Reshaping a minibinder against a recombinase zinc beta ribbon protein

The target is a recombinase zinc beta ribbon domain-containing protein from Bacillota, possibly just one domain of it.

Target sequence: MDDNPFASKVICGDCGGEYDRKVWNSNDERFRQRVWRCNKRYVEKGKKGCDNTHINDEVLYQIFINVFNPILENKDYFTQKWREKLSSENLLEKYKAKQFIEIITKAKPTTQFEANLFFAFVEKMTVFKEEQVIVRLLDGTEIECEIDK

The site combines a helical stretch, running from the target's Val59 to Lys81, with a strand from Glu142 to Asp148. A 70-residue minibinder lays its first strand along that strand and its first helix near the target's Asn74 and Tyr77.

Starting binder: MRYRIILPNIPRATAERILANYRRLGTARDLPGGPVEVTLPDGTRIRVVIRRHPDPRDPRRLRNFLVIER

Folding the sequences together gives this model.
């Protein structure tokens, strides 16, 4: 019953591979943990694979929320490029811009993950060792998130 | 756990407008060193600062970064 909204969207910044979600303590929901790690870590026997950092599922949700709330708090700035595309002679670009603006205009900052917003705006999330994740939006905008413990 | 959100290579005027927007959205307090602490209506406290750093690709160019700590 676990949805995986990040599937195929979490990329290793070191080797370019995909991160996969692994479930630890799967037999007991009280201790079950969902941890993401690079799928190139154990590719070939006897060879050392990618050693990029693990990242907890809960941290990915929080990264999205903390990246997206500033966007929703400052909609005028983040819709500016899309507003210019409303005058495009390319009908596909015009349609995409209209959809993007409609979705972001209606959305409000939240403390809960919104899968519809994630699918509408995020191309990928790239993980680096120094507790840094770069979120690339569908318009090419990149927003950096650093986690400070 | 704190999350630092960084908008790199943002035009100075745009970064200033975003900071001004945050001052309007909540209650602001200027901190030593330049950050502005804003308490949003839901009680969330954030720190916003505009930083200028040399561009890693061209150290003679200064770029603006908008940093939001949540």
């Amino acid at each position: 019953m676990d949805d995986n909204p990040f599937a195929s969207k979490v990329i290793c910044g070191d080797c370019g591979g995909e991160y996969d979600r692994k479930v630890w303590n799967s037999n007991d929901e009280r201790f079950r943990q969902r941890v993401w790690r690079c799928n190139k870590r154990y590719v070939e026997k006897g060879k050392k694979g990618c050693d990029n950092t693990h990242i907890n599922d809960e941290v990915l949700y929080q990264i999205f929320i903390n990246v997206f709330n500033p966007i929703l708090e400052n909609k005028d700035y983040f819709t500016q490029k899309w507003r210019e595309k409303l005058s495009s002679e390319n009908l596909l670009e015009k349609y995409k811009a209209k959809q993007f603006i409609e979705i972001i205009t209606k959305a409000k900052p939240t403390t809960q993950f919104e899968a519809n917003l994630f699918f509408a705006f995020v191309e990928k999330m790239t993980v680096f060792k120094e507790e840094q994740v770069i979120v690339r939006l569908l318009d090419g905008t990149e927003i950096e998130c650093e986690i400070d413990k | 756990m704190r999350y630092r959100i960084i908008l790199p290579n943002i035009p100075r005027a745009t970064a200033e407008r975003i900071l001004a927007n945050y001052r309007r959205l909540g209650t602001a307090r200027d901190l030593p060193g330049g950050p502005v602490e804003v308490t949003l209506p839901d009680g969330t406290r954030i720190r916003v600062v505009i930083r200028r750093h040399p561009d890693p690709r061209d150290p003679r160019r200064l770029r603006n970064f908008l940093v939001i700590e949540r």

All structures and binding effects here are computed, and no binder has been made or tested. Each round applies one or more swaps to the incumbent, the best binder so far.

Round 1 tries P35V in the binder's third strand, where Pro35 has no lasting contact with the target. Predicted affinity is essentially unchanged. Valine makes no lasting contact either, which probably explains the indifference, and the starting design stays.

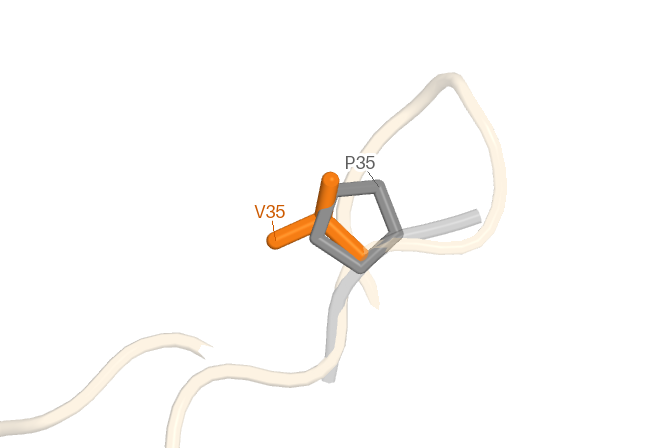
P35V, with no target residue near enough to draw; close-ups show old side chains in gray, new ones in orange and target residues in blue. Each close-up shows one of several predicted models, with close polar atoms joined by dashes; only those that persist from model to model count as bonds in the text.

Round 2 brings Y3H/R4E to the first strand. Tyr3 nestles among the target's Gln62, Ile63, Asn66, Cys145 and Ile147, while Arg4 pairs backbones with Glu146 and forms salt bridges to Glu146 and Asp148. The variant is a far poorer predicted binder and has no reliable placement on the target. A smaller, more polar ring and an acid facing acids could each be responsible.

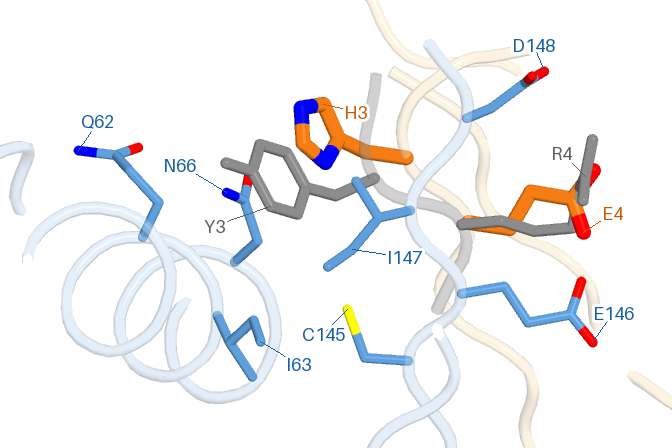
Y3H/R4E overlaid on the earlier pose, with the target's Gln62, Ile63, Asn66 and Cys145 through Asp148.

Round 3 combines Y3F/F65R, changing the same tyrosine along with Phe65, a fifth-strand residue with no persistent target contact. Predicted affinity is higher. Phe3 keeps the tyrosine's neighbors, and Arg65 finds no regular partner. Dropping a hydroxyl may suit the partly hydrophobic pocket, and added positive charge may suit the acidic strand, but the credit cannot be divided. Both swaps enter the incumbent.

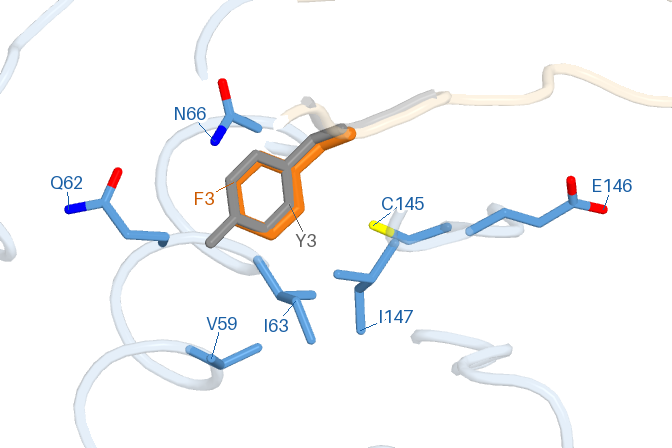
Y3F beside the target's Gln62, Ile63, Asn66, Cys145 and Ile147.

Round 4 tests L40P in the third strand, where Leu40 only grazes the target's Glu73. The predicted effect is negative, so leucine stays. Pro40 has no stable target contact, and the binder loses Leu7's contact with Ile143 and Asn21's hydrogen bond to Asn74. Proline may distort the strand and shift the binding face.

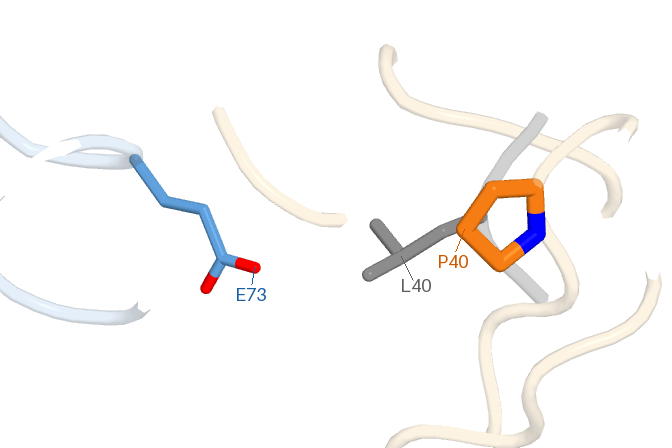
L40P near the target's Glu73.

Round 5 pairs I6V/R70E. The binder's Ile6 hydrogen-bonds through its backbone to Glu144 and rests against Glu144 and Glu146. Its terminal Arg70 touches Asn66 and Pro70, hydrogen-bonds to the former and forms a salt bridge with Glu73. By the model, this variant is much less likely to bind, and it is dropped. Val6 keeps its hold on Glu144 but misses Glu146, while Glu70 loses all the arginine's contacts. Charge reversal near Glu73 is a plausible cause, though neither swap is tried alone.

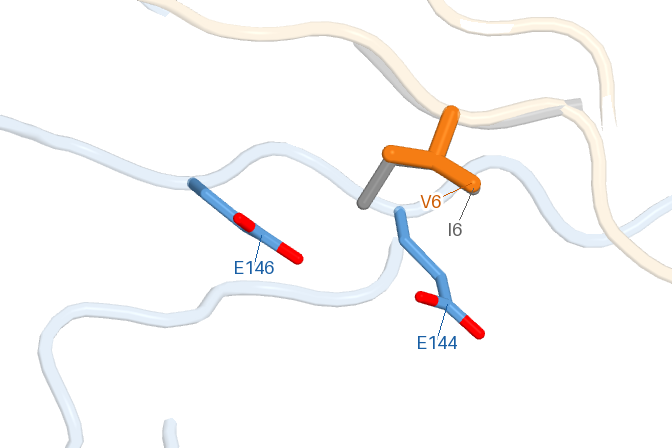
I6V with the target's Glu144 and Glu146.

Round 6 makes L7I in the first strand, where Leu7 lies against the target's Phe78 and Ile143. Predicted affinity is about the same, and the incumbent stands. Ile7 reaches only Phe78, while the binder's helix gains contacts with Tyr77 and Phe78 and loses the one from Thr14. These shifts may cancel out.

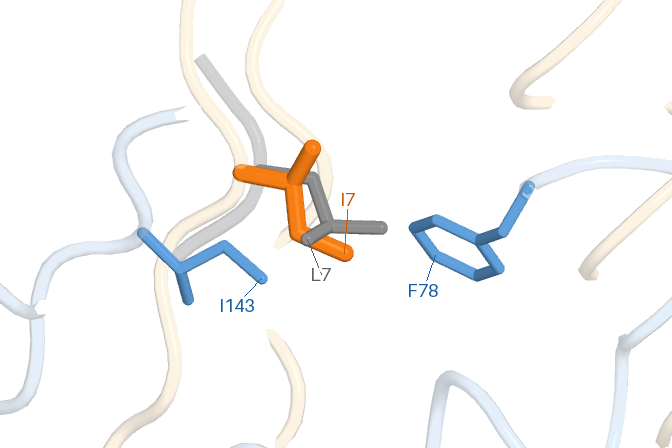
L7I with the target's Phe78 and Ile143.

Round 7 turns to T39V, at a third-strand threonine that does not engage the target. The predicted effect is neutral, and the swap is not kept. Valine is similar in shape and also stays clear of the interface.

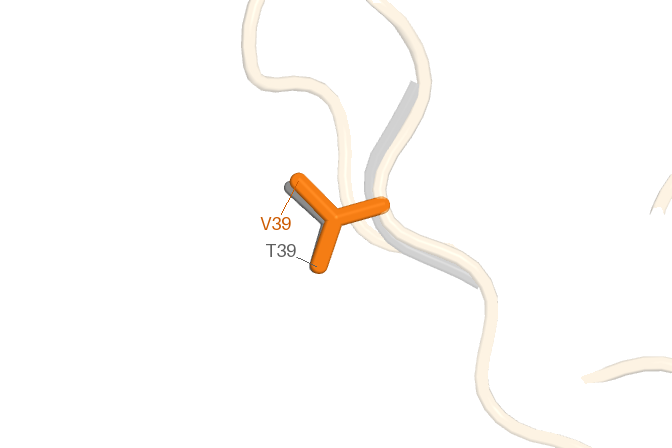
T39V, with no target residue close enough to show.

Round 8 introduces I5H/Y22Q. Ile5, in the first strand, sits against the target's Asn66, Val67 and Cys145. Tyr22, in the first helix, both leans on and hydrogen-bonds to Glu73 and Asn74. Predicted affinity is far lower, and the pair is discarded. No dependable bound arrangement emerges, perhaps because a hydrophobic anchor and an aromatic one disappear together.

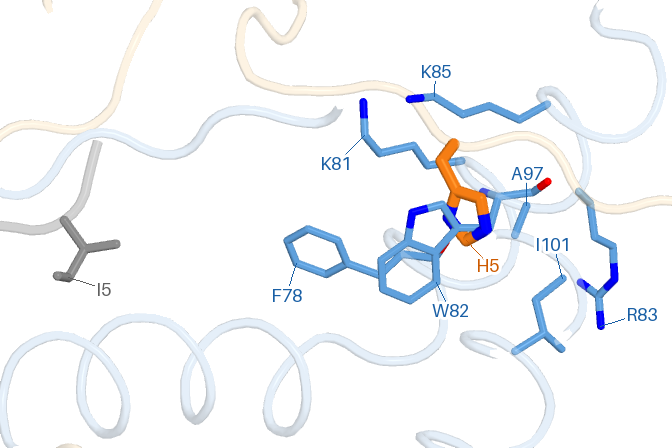
I5H overlaid on the earlier pose, with target residues including Phe78, Lys81, Trp82 and Ile101.

Round 9 tries N21L/E69H. The binder's Asn21 hydrogen-bonds to Asn74 and the backbone of Glu73, while its Glu69 sits near the like-charged Asp148. The result is a much poorer predicted binder and is set aside. Leu21 merely brushes its former partners, His69 makes no lasting contact, and Ile5 and Tyr22 lose packing against Val67 and Asn74, respectively. Leucine's inability to make side-chain hydrogen bonds may matter, although histidine could contribute.

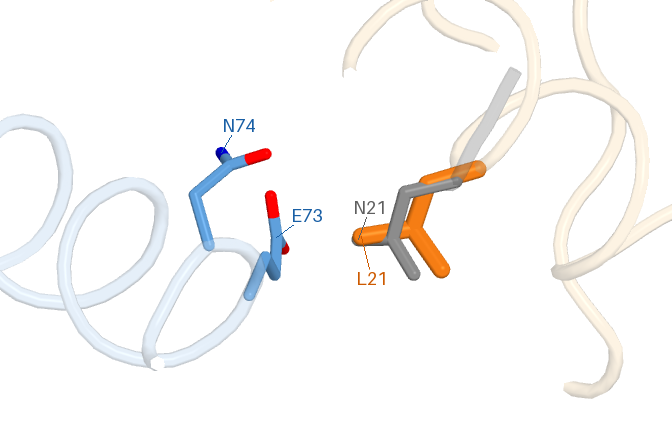
N21L beside the target's Glu73 and Asn74.

Round 10 applies R4E/L25A. In the incumbent, Arg4 pairs with the target's Glu146 through both backbone and charge, and the helical Leu25 touches Glu73. Predicted affinity is lower, so neither swap stays. Glu4 preserves the backbone bond but puts acid beside acid, and Ala25 falls short of the target. Repulsion would fit both rounds containing R4E, though each includes another swap.

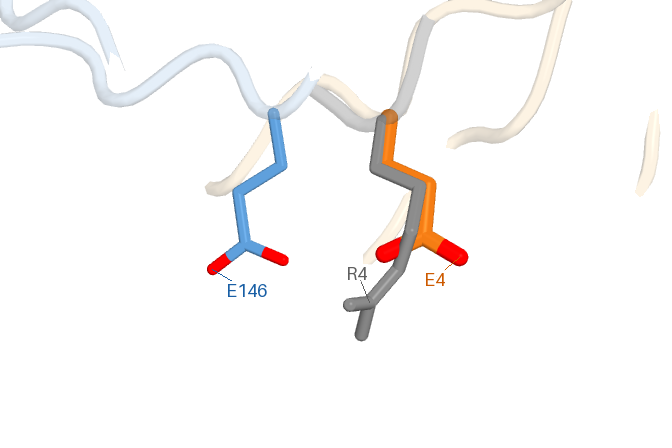
R4E next to the target's Glu146.

Round 11 makes Y22L alone, replacing the tyrosine that lies against and hydrogen-bonds to the target's Glu73 and Asn74. The predicted effect is strongly negative, and tyrosine is retained. Leu22 holds no steady contact, Ile18 leaves Tyr77, and Arg70 loses its packing on Asn66 and its salt bridge to Glu73. Tyrosine's long ring and hydroxyl seem to steady the surrounding interface.

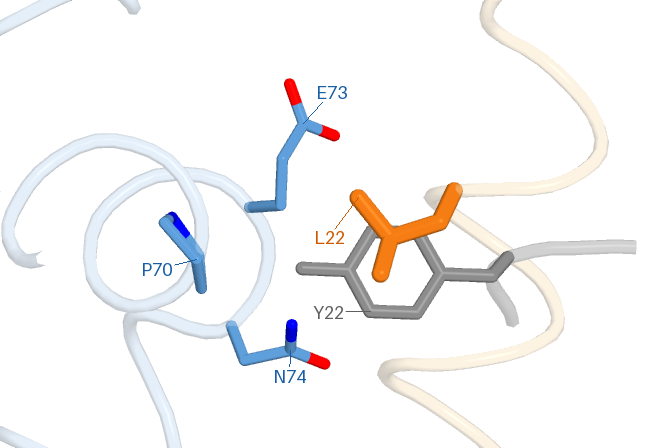
Y22L with the target's Pro70, Glu73 and Asn74.

Round 12 combines L7E/I18L. The binder's Leu7 touches Phe78 and Ile143, and its helical Ile18 touches Asn74 and Tyr77. This variant is far less likely to bind, by the model, and is not adopted. Glu7 gains a hydrogen bond to Tyr77 and a salt bridge to Lys81 but gives up its hydrophobic contacts, while Leu18 keeps the same partners. A charge in this greasy spot may cost more than the new bonds repay, though I18L cannot be cleared.

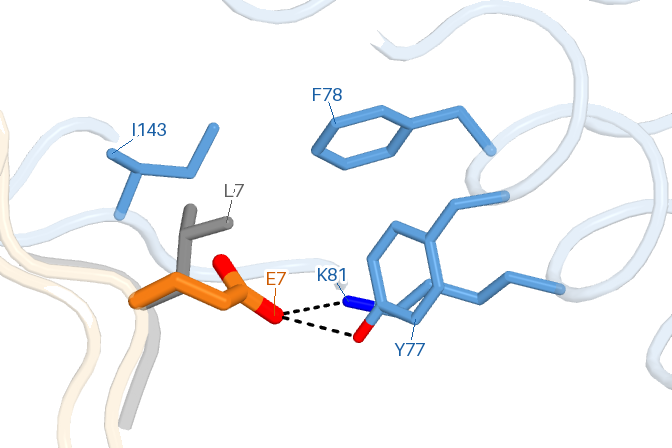
L7E among the target's Tyr77, Phe78, Lys81 and Ile143.

Round 13 tests R2P, where the binder's Arg2 makes a backbone hydrogen bond with Asp148. Predicted affinity is lower, and arginine stays. Pro2 keeps that bond and also rests on Asp148, but Met1 slips off the target's Val59. Proline's rigidity or the lost positive charge might be responsible; the contacts do not settle it.

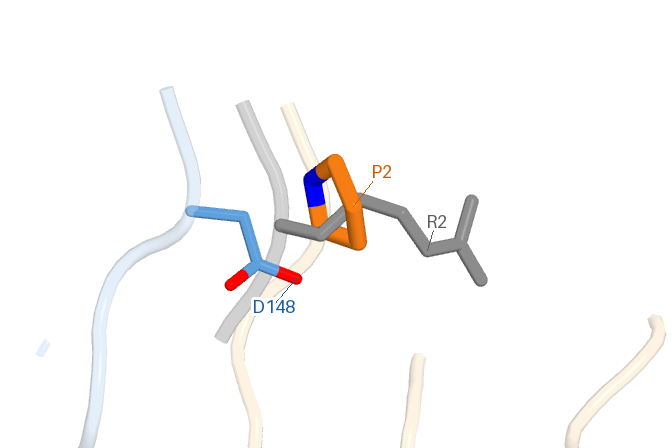
R2P beside the target's Asp148.

Round 14 tries E69A, removing the fifth-strand acid near the target's Asp148. Predicted affinity holds level, leaving the incumbent in place. Ala69 has no regular contact, and the binder's Arg65 gains a salt bridge to Glu146. The like-charge pairing apparently costs little.

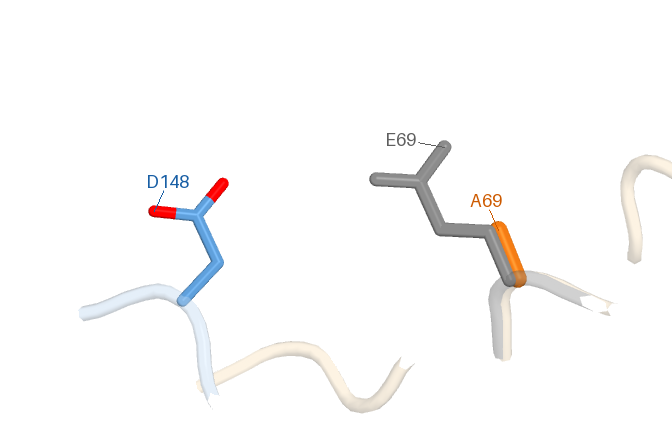
E69A near the target's Asp148.

Round 15 makes T14D in the first helix, where Thr14 rests against the target's Tyr77. The variant is a better predicted binder and becomes the incumbent. Asp14 keeps that contact while adding a hydrogen bond to Tyr77 and a salt bridge to Lys81, and the binder's Arg17 now touches Tyr77 too. These are the partners Glu7 found, but reaching them from position 14 spares the hydrophobic Leu7, which may explain the difference.

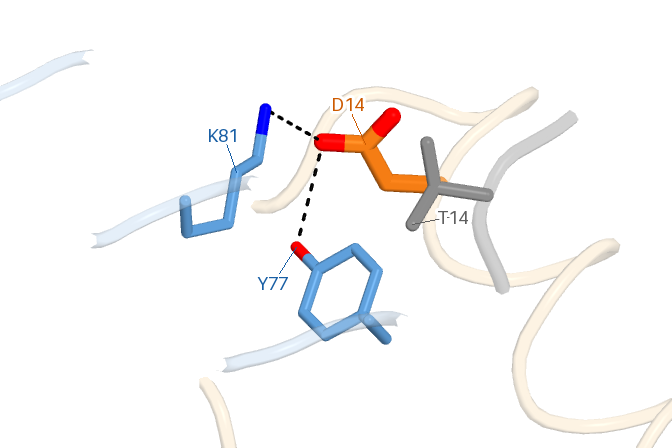
T14D with the target's Tyr77 and Lys81.

Round 16 introduces F3E, replacing the ring lodged among the target's Gln62, Ile63, Asn66, Cys145 and Ile147. The predicted effect is negative, so phenylalanine remains. Glu3 hydrogen-bonds to Asn66 but packs only against Ile147, while Met1 and Arg70 lose packing on Val59 and Asn66, respectively. The pocket seems to prefer a large ring to an added polar bond.

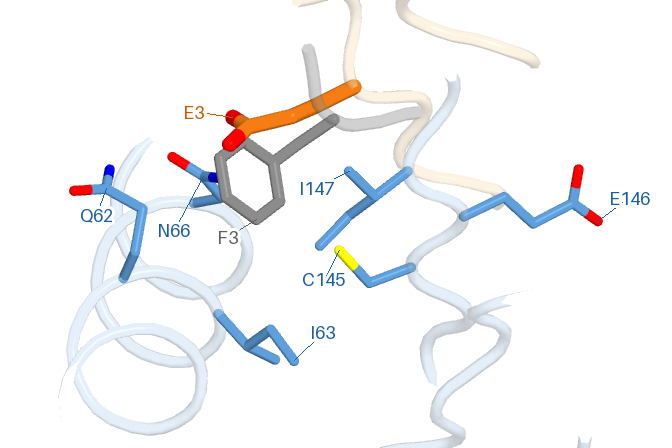
F3E with the target's Gln62, Ile63, Asn66, Cys145 and Ile147.

Round 17 pairs I6S/Y22K. The binder's Ile6 lies across Glu144 and Glu146, and its Tyr22 holds Glu73 and Asn74. Predicted affinity is much lower, and the incumbent stands. Ser6 retains only the backbone bond to Glu144, Lys22 offers just a salt bridge to Glu73, and Asp14 loses its bonds to Tyr77 and Lys81. Either swap could contribute, but the result fits the earlier losses on replacing Tyr22.

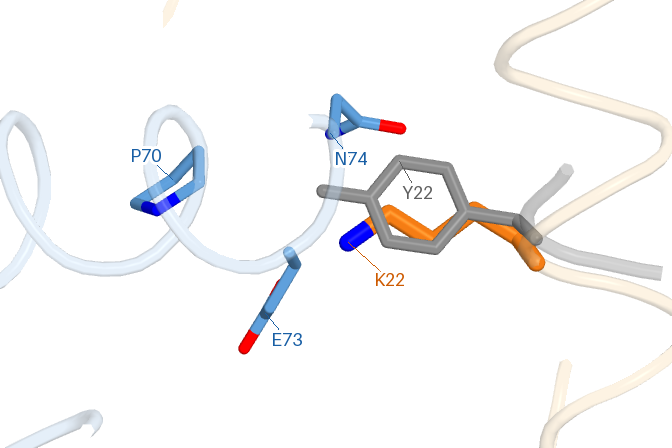
Y22K with the target's Pro70, Glu73 and Asn74.

The best design overall carries Y3F/T14D/F65R. It is a far better predicted binder than the starting design, and its interface is modelled with confidence.

Final binder: MRFRIILPNIPRADAERILANYRRLGTARDLPGGPVEVTLPDGTRIRVVIRRHPDPRDPRRLRNRLVIER

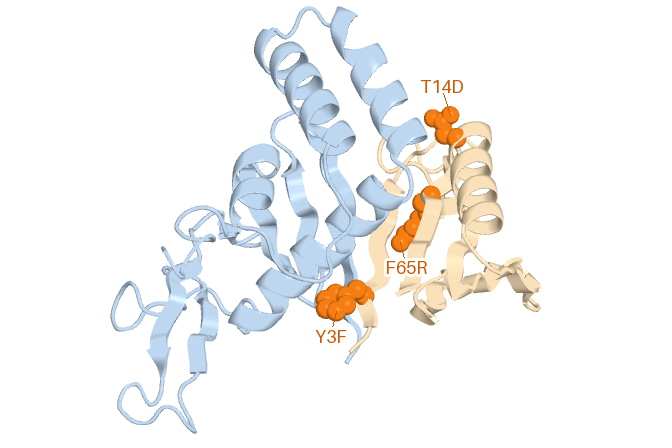
The final complex, with the target in pale blue, the binder in pale orange and side chains that differ from the start as orange spheres.

Against this target, the predictions favor a binder strand that pairs through positions 2, 4 and 6 with the target's Asp148, Glu146 and Glu144. They favor an aromatic ring at binder position 3 and, less certainly because the swaps were paired, hydrophobic side chains at 5, 6 and 7 and arginines at 4 and 70 facing the target's acids.

On the binder's helix, the clearest preferences are Tyr22 against Glu73 and Asn74, probably supported by Asn21, and Asp14 reaching Tyr77 and Lys81. Positions 35, 39 and 69 offer little in the single swaps tried. The predictions argue against prolines at 2 and 40, acids facing the target's acids at 4 and 70, and trading a well-packed side chain for a new hydrogen bond or salt bridge.